# Tuning a nanobody against an Hpt domain-containing protein

The starting design is this nanobody: EVQLVESGGGVVQPGRSLRLSCAASGFISDDDAIHWVRQAPGKGLEWIGNIFLNGAAGYNPSLKSLVTISRDDSTNTLYLQMNSLRAEDTAIYYCARSSFAGFSDISDFESWGKGTLVTVSS

Its target is an Hpt domain-containing protein from Eubacteriales: MTIKQCYQAMGADFEEIFQRIPSEAMIRKFAVKFPEDKSFAELTKALEQGDVETAFRAAHTIKGLCLTLGFSHLTAPASELTELLRAGRLDGSEALYDQLAQAYNRTVELLRAVD

Predicted structure:
Amino acid sequence: MTIKQCYQAMGADFEEIFQRIPSEAMIRKFAVKFPEDKSFAELTKALEQGDVETAFRAAHTIKGLCLTLGFSHLTAPASELTELLRAGRLDGSEALYDQLAQAYNRTVELLRAVD
Amino acid sequence: EVQLVESGGGVVQPGRSLRLSCAASGFISDDDAIHWVRQAPGKGLEWIGNIFLNGAAGYNPSLKSLVTISRDDSTNTLYLQMNSLRAEDTAIYYCARSSFAGFSDISDFESWGKGTLVTVSS
């Protein structure tokens, strides 16, 4: 599928990112690299270890990538998790992580189908 | 270390055009963008637009008809062309660098220049 079709399948707004990055080729280039970014695996590991500082940095990177790429279904759980971890808290992080992980795995599946 | 220096500000009459420069030094990744941001007196920061090393430029939709961002292929110099200037365009104009992850959040922008003042006045 095309990158535009992939954005539609996610429920994301391709035209919003196009205003900021006015090249479909560049958007496709950055979007298909999203599954290769190590921040999600780092988040998972840091949360398992109770390493709040590393988890915060990883979540913040994921939030930034999602905002930039217009992955709105990831942005909300990523933002909530980022603010919880910024406050130095782990209580409640499991629920936010599970929500983010489900949306993340679906997004990665769709991006891997881009031509 | 990336350093950015703005220049070209000054006093200009309404309706005129002005071109600002942003001289960059240091390494800029092809995944990074350089942004133009302005701050009018008593206002917050307003994102104007950006440009990547390949020349792709994006704009704030409310400013798109008034500005053009370009890059000189032979230098690390970027330009902000502003046309049909109005009193409300009076502001300090900054350039700043972002990584791709920090692209959409001005608070994550890095390597800010000192700014250049543009005053639009009769």

The nanobody sits on a mostly helical surface. From CDR2, Phe52 rests against target Ile21, Met26 and Phe30. From CDR3, Phe100 shares that hydrophobic patch, while its neighbours reach target Arg20, Leu65, Leu67 and Thr68. In CDR1, Asp30 forms a salt bridge with target Lys29.

Numbering runs sequentially along each chain, following no antibody scheme. All structures and shifts in binding here are computed, not measured.

## N50W and A101Y

Binder Asn50 grazes target Arg20, and binder Ala101 lies against target Leu65. Do these changes make the binder less sticky? Yes, it is predicted to be less sticky. The design cannot be placed reliably, so crowding by the larger rings is only a guess.

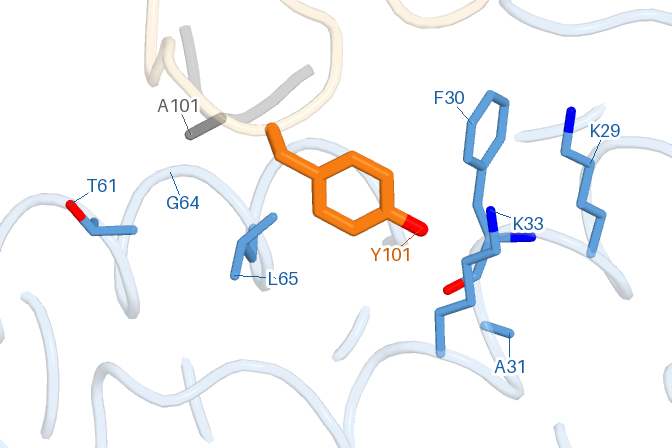
A101Y laid onto the earlier pose, with the old side chain gray, the new one orange and target residues, including Thr61, Gly64 and Leu65, blue. Throughout, dashed lines are the polar contacts of just the one model drawn; the description keeps to bonds found in a majority of the models.

## S104N

Binder Ser104 hydrogen-bonds to target Arg20 and touches Leu67. Is S104N a predicted improvement on the running best? No, it is roughly equal, and serine stays. Asparagine adds hydrogen bonds to target Thr68 and the Leu67 backbone, which may merely replace bonds to water.

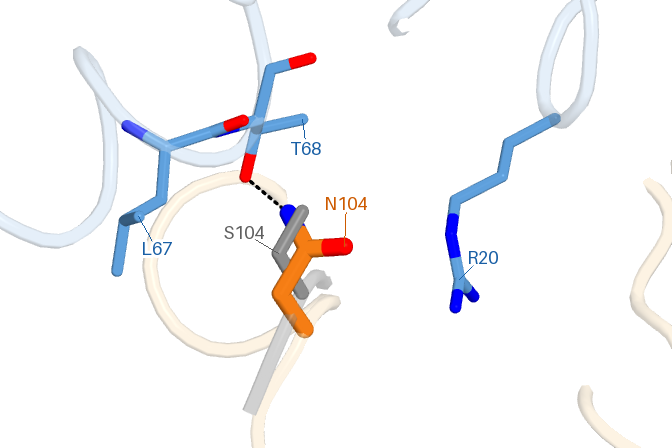
S104N beside target Arg20, Leu67 and Thr68.

## D31K

Binder Asp31 leans on target Phe30. Does D31K gain or lose affinity? It loses predicted affinity. Its placement is uncertain, but a positive charge may be unwelcome near target Lys29 and Lys33.

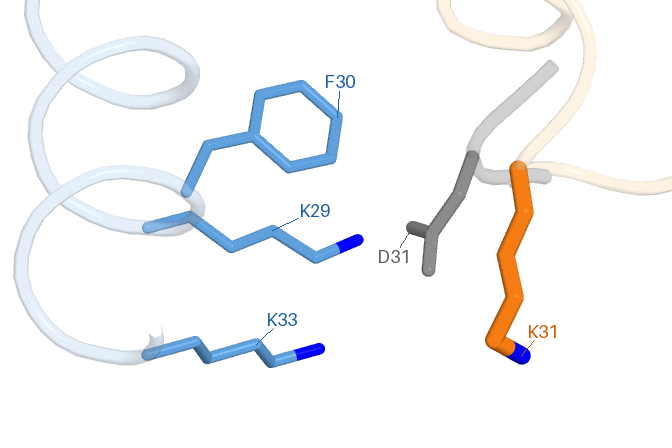
D31K laid onto the earlier pose, near target Lys29, Phe30 and Lys33.

## N54Q and F103M

Binder Asn54 touches target Met26, and binder Phe103 meets target Arg20 and Thr68. Does the binder become less sticky? No, it is predicted to be far stickier, and this design becomes the running best.

Both new residues keep those contacts, Met103 adds a backbone hydrogen bond to target Arg20, and binder Phe100 reaches target Leu65. Flexible methionine may let the loop settle, though neither change is tested alone.

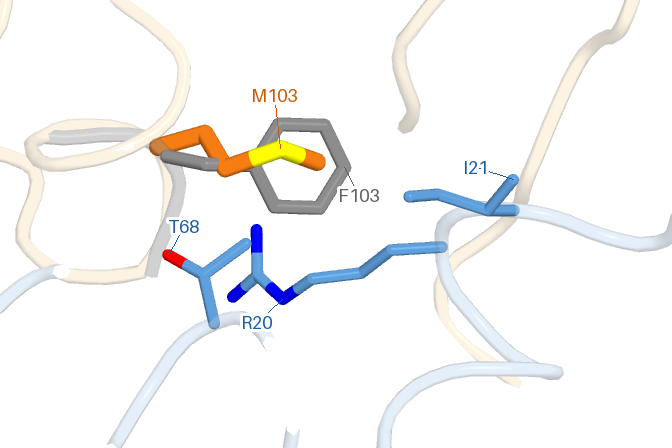
F103M beside target Arg20, Ile21 and Thr68.

## A56V

Binder Ala56, in CDR2, touches target Met26. Is A56V predicted to improve on the running best? Yes, it is an improvement and is carried forward. Valine keeps Met26 and adds target loop residues Ile21, Pro22 and Ser23, probably filling space that alanine leaves empty.

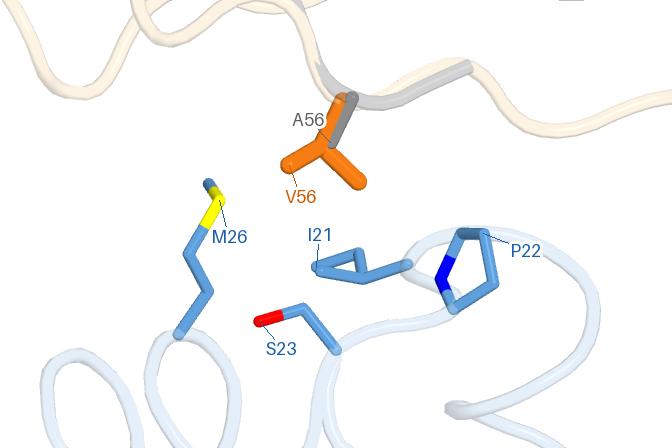
A56V beside target Ile21, Pro22, Ser23 and Met26.

## M103L and S104G

Binder Met103 lies against target Arg20 and Thr68, while binder Ser104 touches target Leu67 and now hydrogen-bonds to Thr68. Is affinity gained or lost? The prediction is a loss.

Leucine keeps methionine's neighbours, but glycine hardly reaches the target, and binder Val56 and Phe100 leave target Ile21. Leucine's branching or glycine's flexibility could shift the loop.

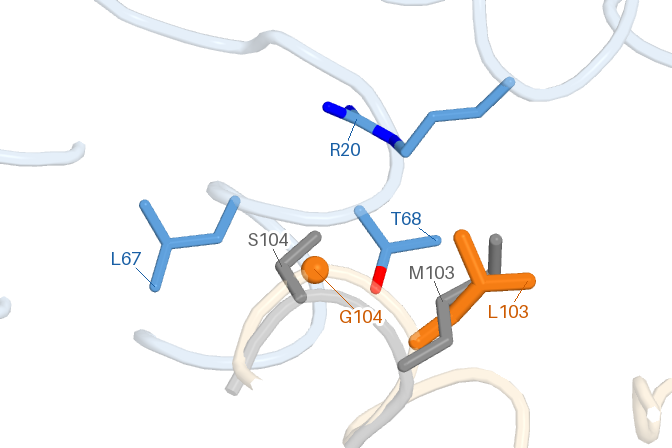
M103L and S104G beside target Arg20, Leu67 and Thr68.

## N50W and A101V

Binder Asn50 still skims target Arg20, and binder Ala101 meets target Leu65. Is this design less sticky? Yes, it is predicted to be far less sticky.

Tryptophan contacts target Arg20 and Ile21 and bonds to the Arg20 backbone, while valine adds target Thr61. However, binder Phe52 and Val56 lose Ile21, and framework Pro61 loses target Gln19. The added bulk seems to displace existing contacts.

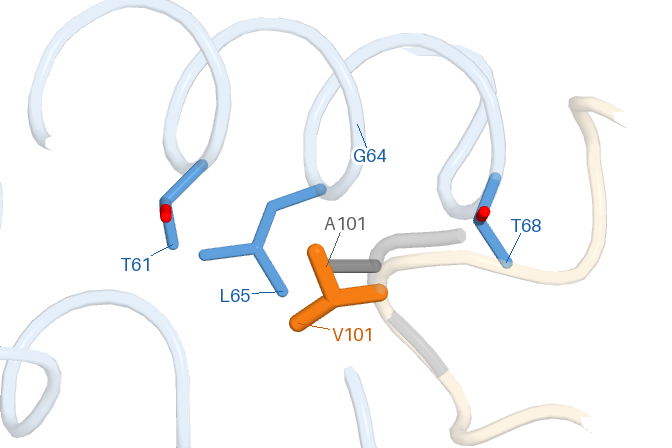
A101V beside target Thr61, Gly64, Leu65 and Thr68.

## S104G

Binder Ser104, which contacts target Leu67 and Thr68, now changes alone. Is S104G a predicted improvement? No, it is roughly equal, and the running best stands. Glycine bonds to Thr68 through its backbone, so the side chain looks dispensable. That points to M103L, alone or in combination, as the source of that pair's loss.

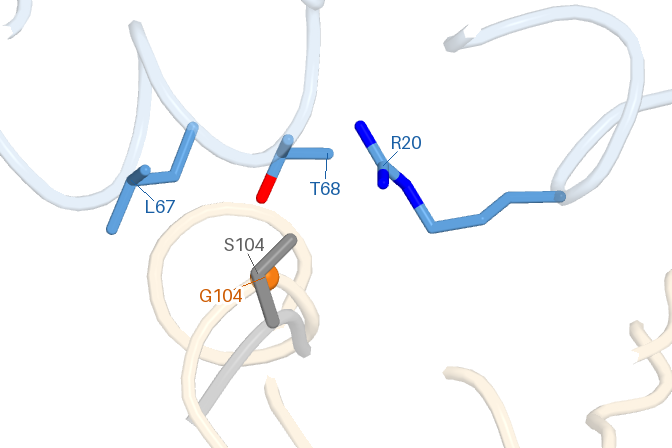
S104G beside target Arg20, Leu67 and Thr68.

## M103Y

Binder Met103 spans target Arg20 and Thr68. Does M103Y gain or lose affinity? It is predicted to lose affinity. Tyrosine bonds to the Arg20 backbone but no longer nestles against that residue, and binder Val56 and Pro61 lose target Ile21 and Gln19, respectively. A rigid ring may fit less well than an unbranched chain.

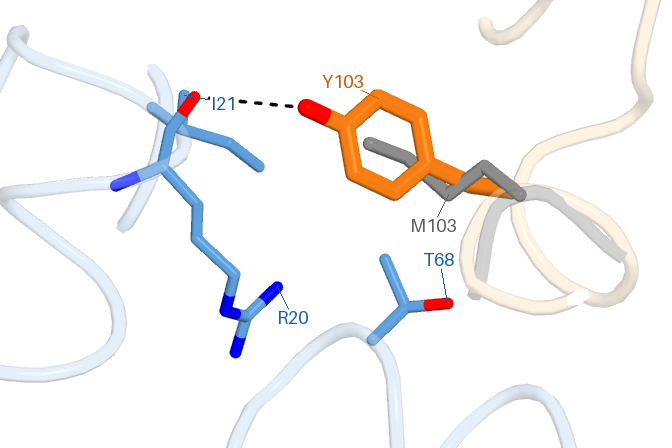
M103Y beside target Arg20, Ile21 and Thr68.

## N50D and A101L

Binder Asn50 lies at the edge of target Arg20, with binder Ala101 against target Leu65. Does this pair weaken the grip? Yes, predicted binding is far weaker, and no dependable structure emerges. Each design enlarging Ala101 fares worse, suggesting tight space, but each also alters Asn50.

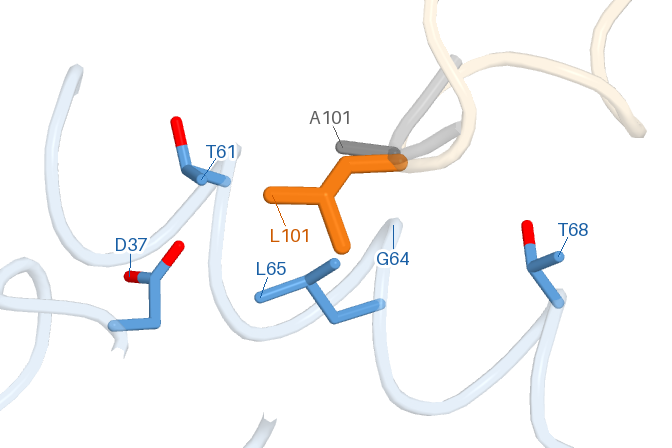
A101L laid onto the earlier pose, near target Thr61, Gly64, Leu65 and Thr68.

## G58Q and F100V

Binder Gly58 brushes target Gln19, Arg20 and Pro22, while binder Phe100 contacts target Ile21, Phe30, Leu65, Thr68 and Leu69. Is this design predicted to beat the running best? No, it is a large step backward.

Valine gives up Ile21 and Leu69. Glutamine presses against Arg20 and Ile21, and binder Val56, Pro61 and Met103 all lose contacts. Either glutamine's intrusion or valine's short reach could be responsible.

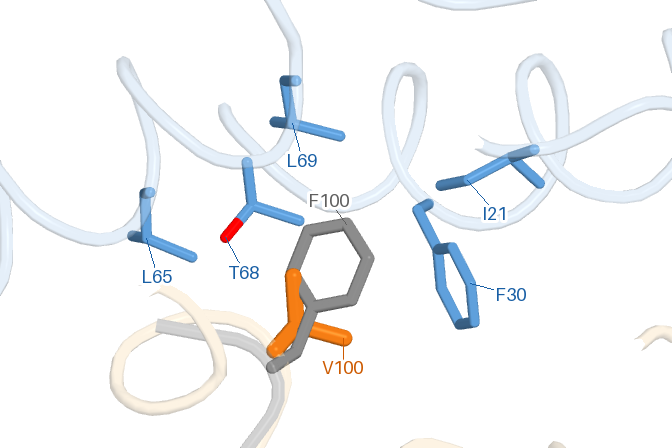
F100V beside target Ile21, Phe30, Leu65, Thr68 and Leu69.

## F52M and Q54V

Binder Phe52 covers target Ile21, Met26 and Phe30, and binder Gln54 also touches Met26. Does affinity rise or fall? Predicted affinity falls. Valine keeps Met26, but methionine loses it, and binder Val56 slips off target Ser23. The ring may cover this patch better, although Q54V could share the blame.

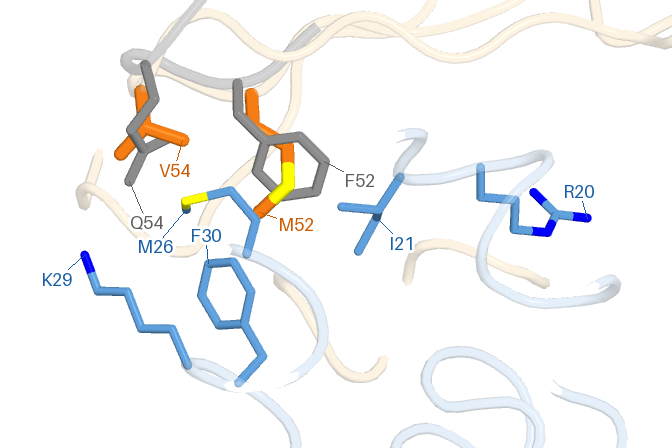
F52M and Q54V beside target Ile21, Met26 and Phe30.

## D31L

In the running best, Asp31 touches target Phe30 and forms a salt bridge with Lys33. Does D31L make the binder less sticky? Yes, according to the prediction. Leucine keeps Phe30 but cannot pair with the lysine, which probably explains the drop.

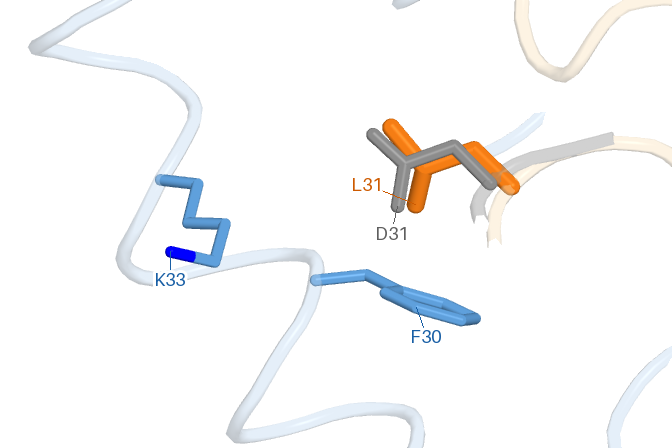
D31L beside target Phe30 and Lys33.

## D108Y

Binder Asp108, in CDR3, hydrogen-bonds to target His60. Is D108Y a predicted improvement? No, it is a large step backward. Tyrosine still bonds to His60 and also rests against it, so the contacts do not explain the loss.

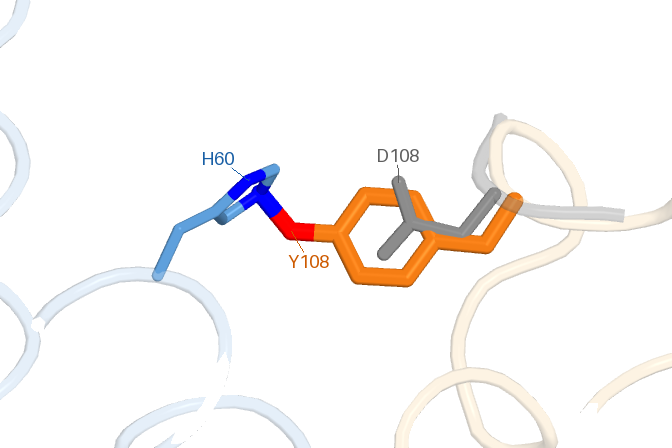
D108Y beside target His60.

## D31N and Y59R

Binder Asp31 meets target Phe30 and Lys33, while binder Tyr59 only grazes target Gln19. Does this design gain or lose affinity? It loses computed affinity. Arginine stays just as peripheral, and asparagine keeps Phe30 without the salt bridge. The missing charge is the likelier cause, given the other changes at position 31.

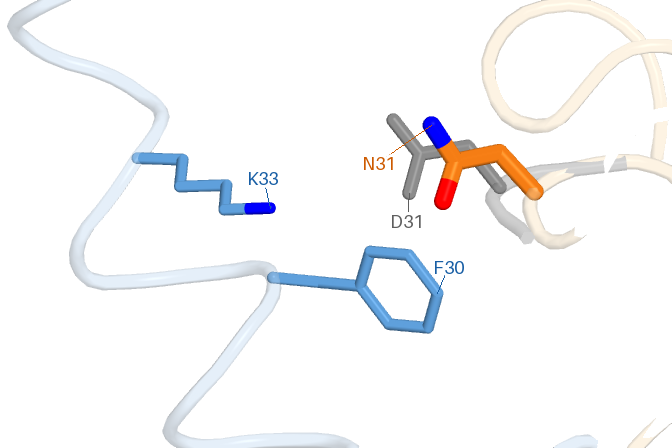
D31N beside target Phe30 and Lys33.

## Q54N and F100L

Binder Gln54 touches target Met26, and binder Phe100 sits among target Ile21, Phe30, Leu65, Thr68 and Leu69. Does the binder become less sticky? No, it is predicted to be stickier, and both changes are kept.

Asparagine retains Met26. Leucine holds Phe30, Leu65 and Thr68, including a backbone hydrogen bond to Thr68, and binder Ala101 gains target Thr61. Valine at position 100 makes the same contacts as leucine, so these alone cannot explain the gain. Leucine's shape may simply fit better.

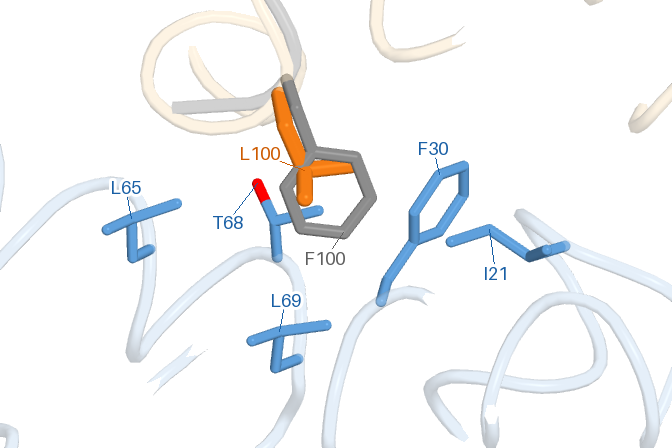
F100L beside target Ile21, Phe30, Leu65, Thr68 and Leu69.

## The resulting design

The best design overall is: EVQLVESGGGVVQPGRSLRLSCAASGFISDDDAIHWVRQAPGKGLEWIGNIFLNGVAGYNPSLKSLVTISRDDSTNTLYLQMNSLRAEDTAIYYCARSSLAGMSDISDFESWGKGTLVTVSS

It carries A56V, F100L and F103M, with position 54 back to asparagine. Its interface is modelled with confidence, and its predicted binding is far better than the starting design's.

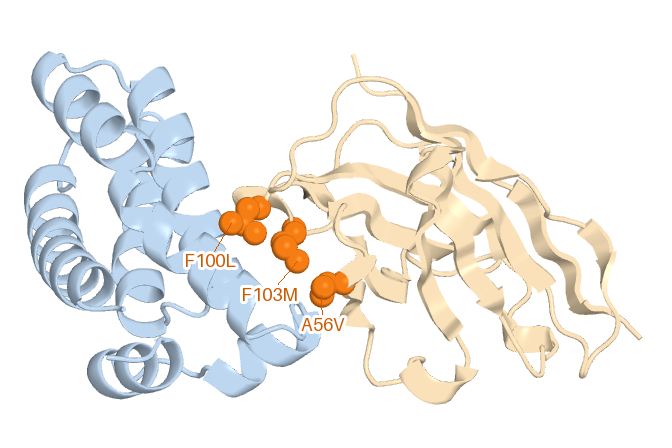
The final complex, with the target pale blue, the binder pale orange and the side chains that differ from the start as orange spheres.

## What this target wants

The predictions favor a closely fitted hydrophobic centre. In CDR2, that means Phe52 over target Ile21, Met26 and Phe30, and Val56 against the target's Pro22 and Ser23. In CDR3, it means Leu100 against target Phe30, Leu65 and Thr68, a small Ala101, and flexible Met103 across target Arg20 and Thr68.

Around that centre, they favor acidic binder residues: Asp31 for target Lys33 and Asp108 for target His60. Binder position 104 tolerates serine, asparagine or glycine.

They argue against replacing those aspartates, or putting tyrosine or probably leucine at 103. With less certainty, because the changes come in pairs, they also discourage added bulk at binder positions 50, 58 and 101. On this surface, a new contact that displaces existing ones is often a poor trade.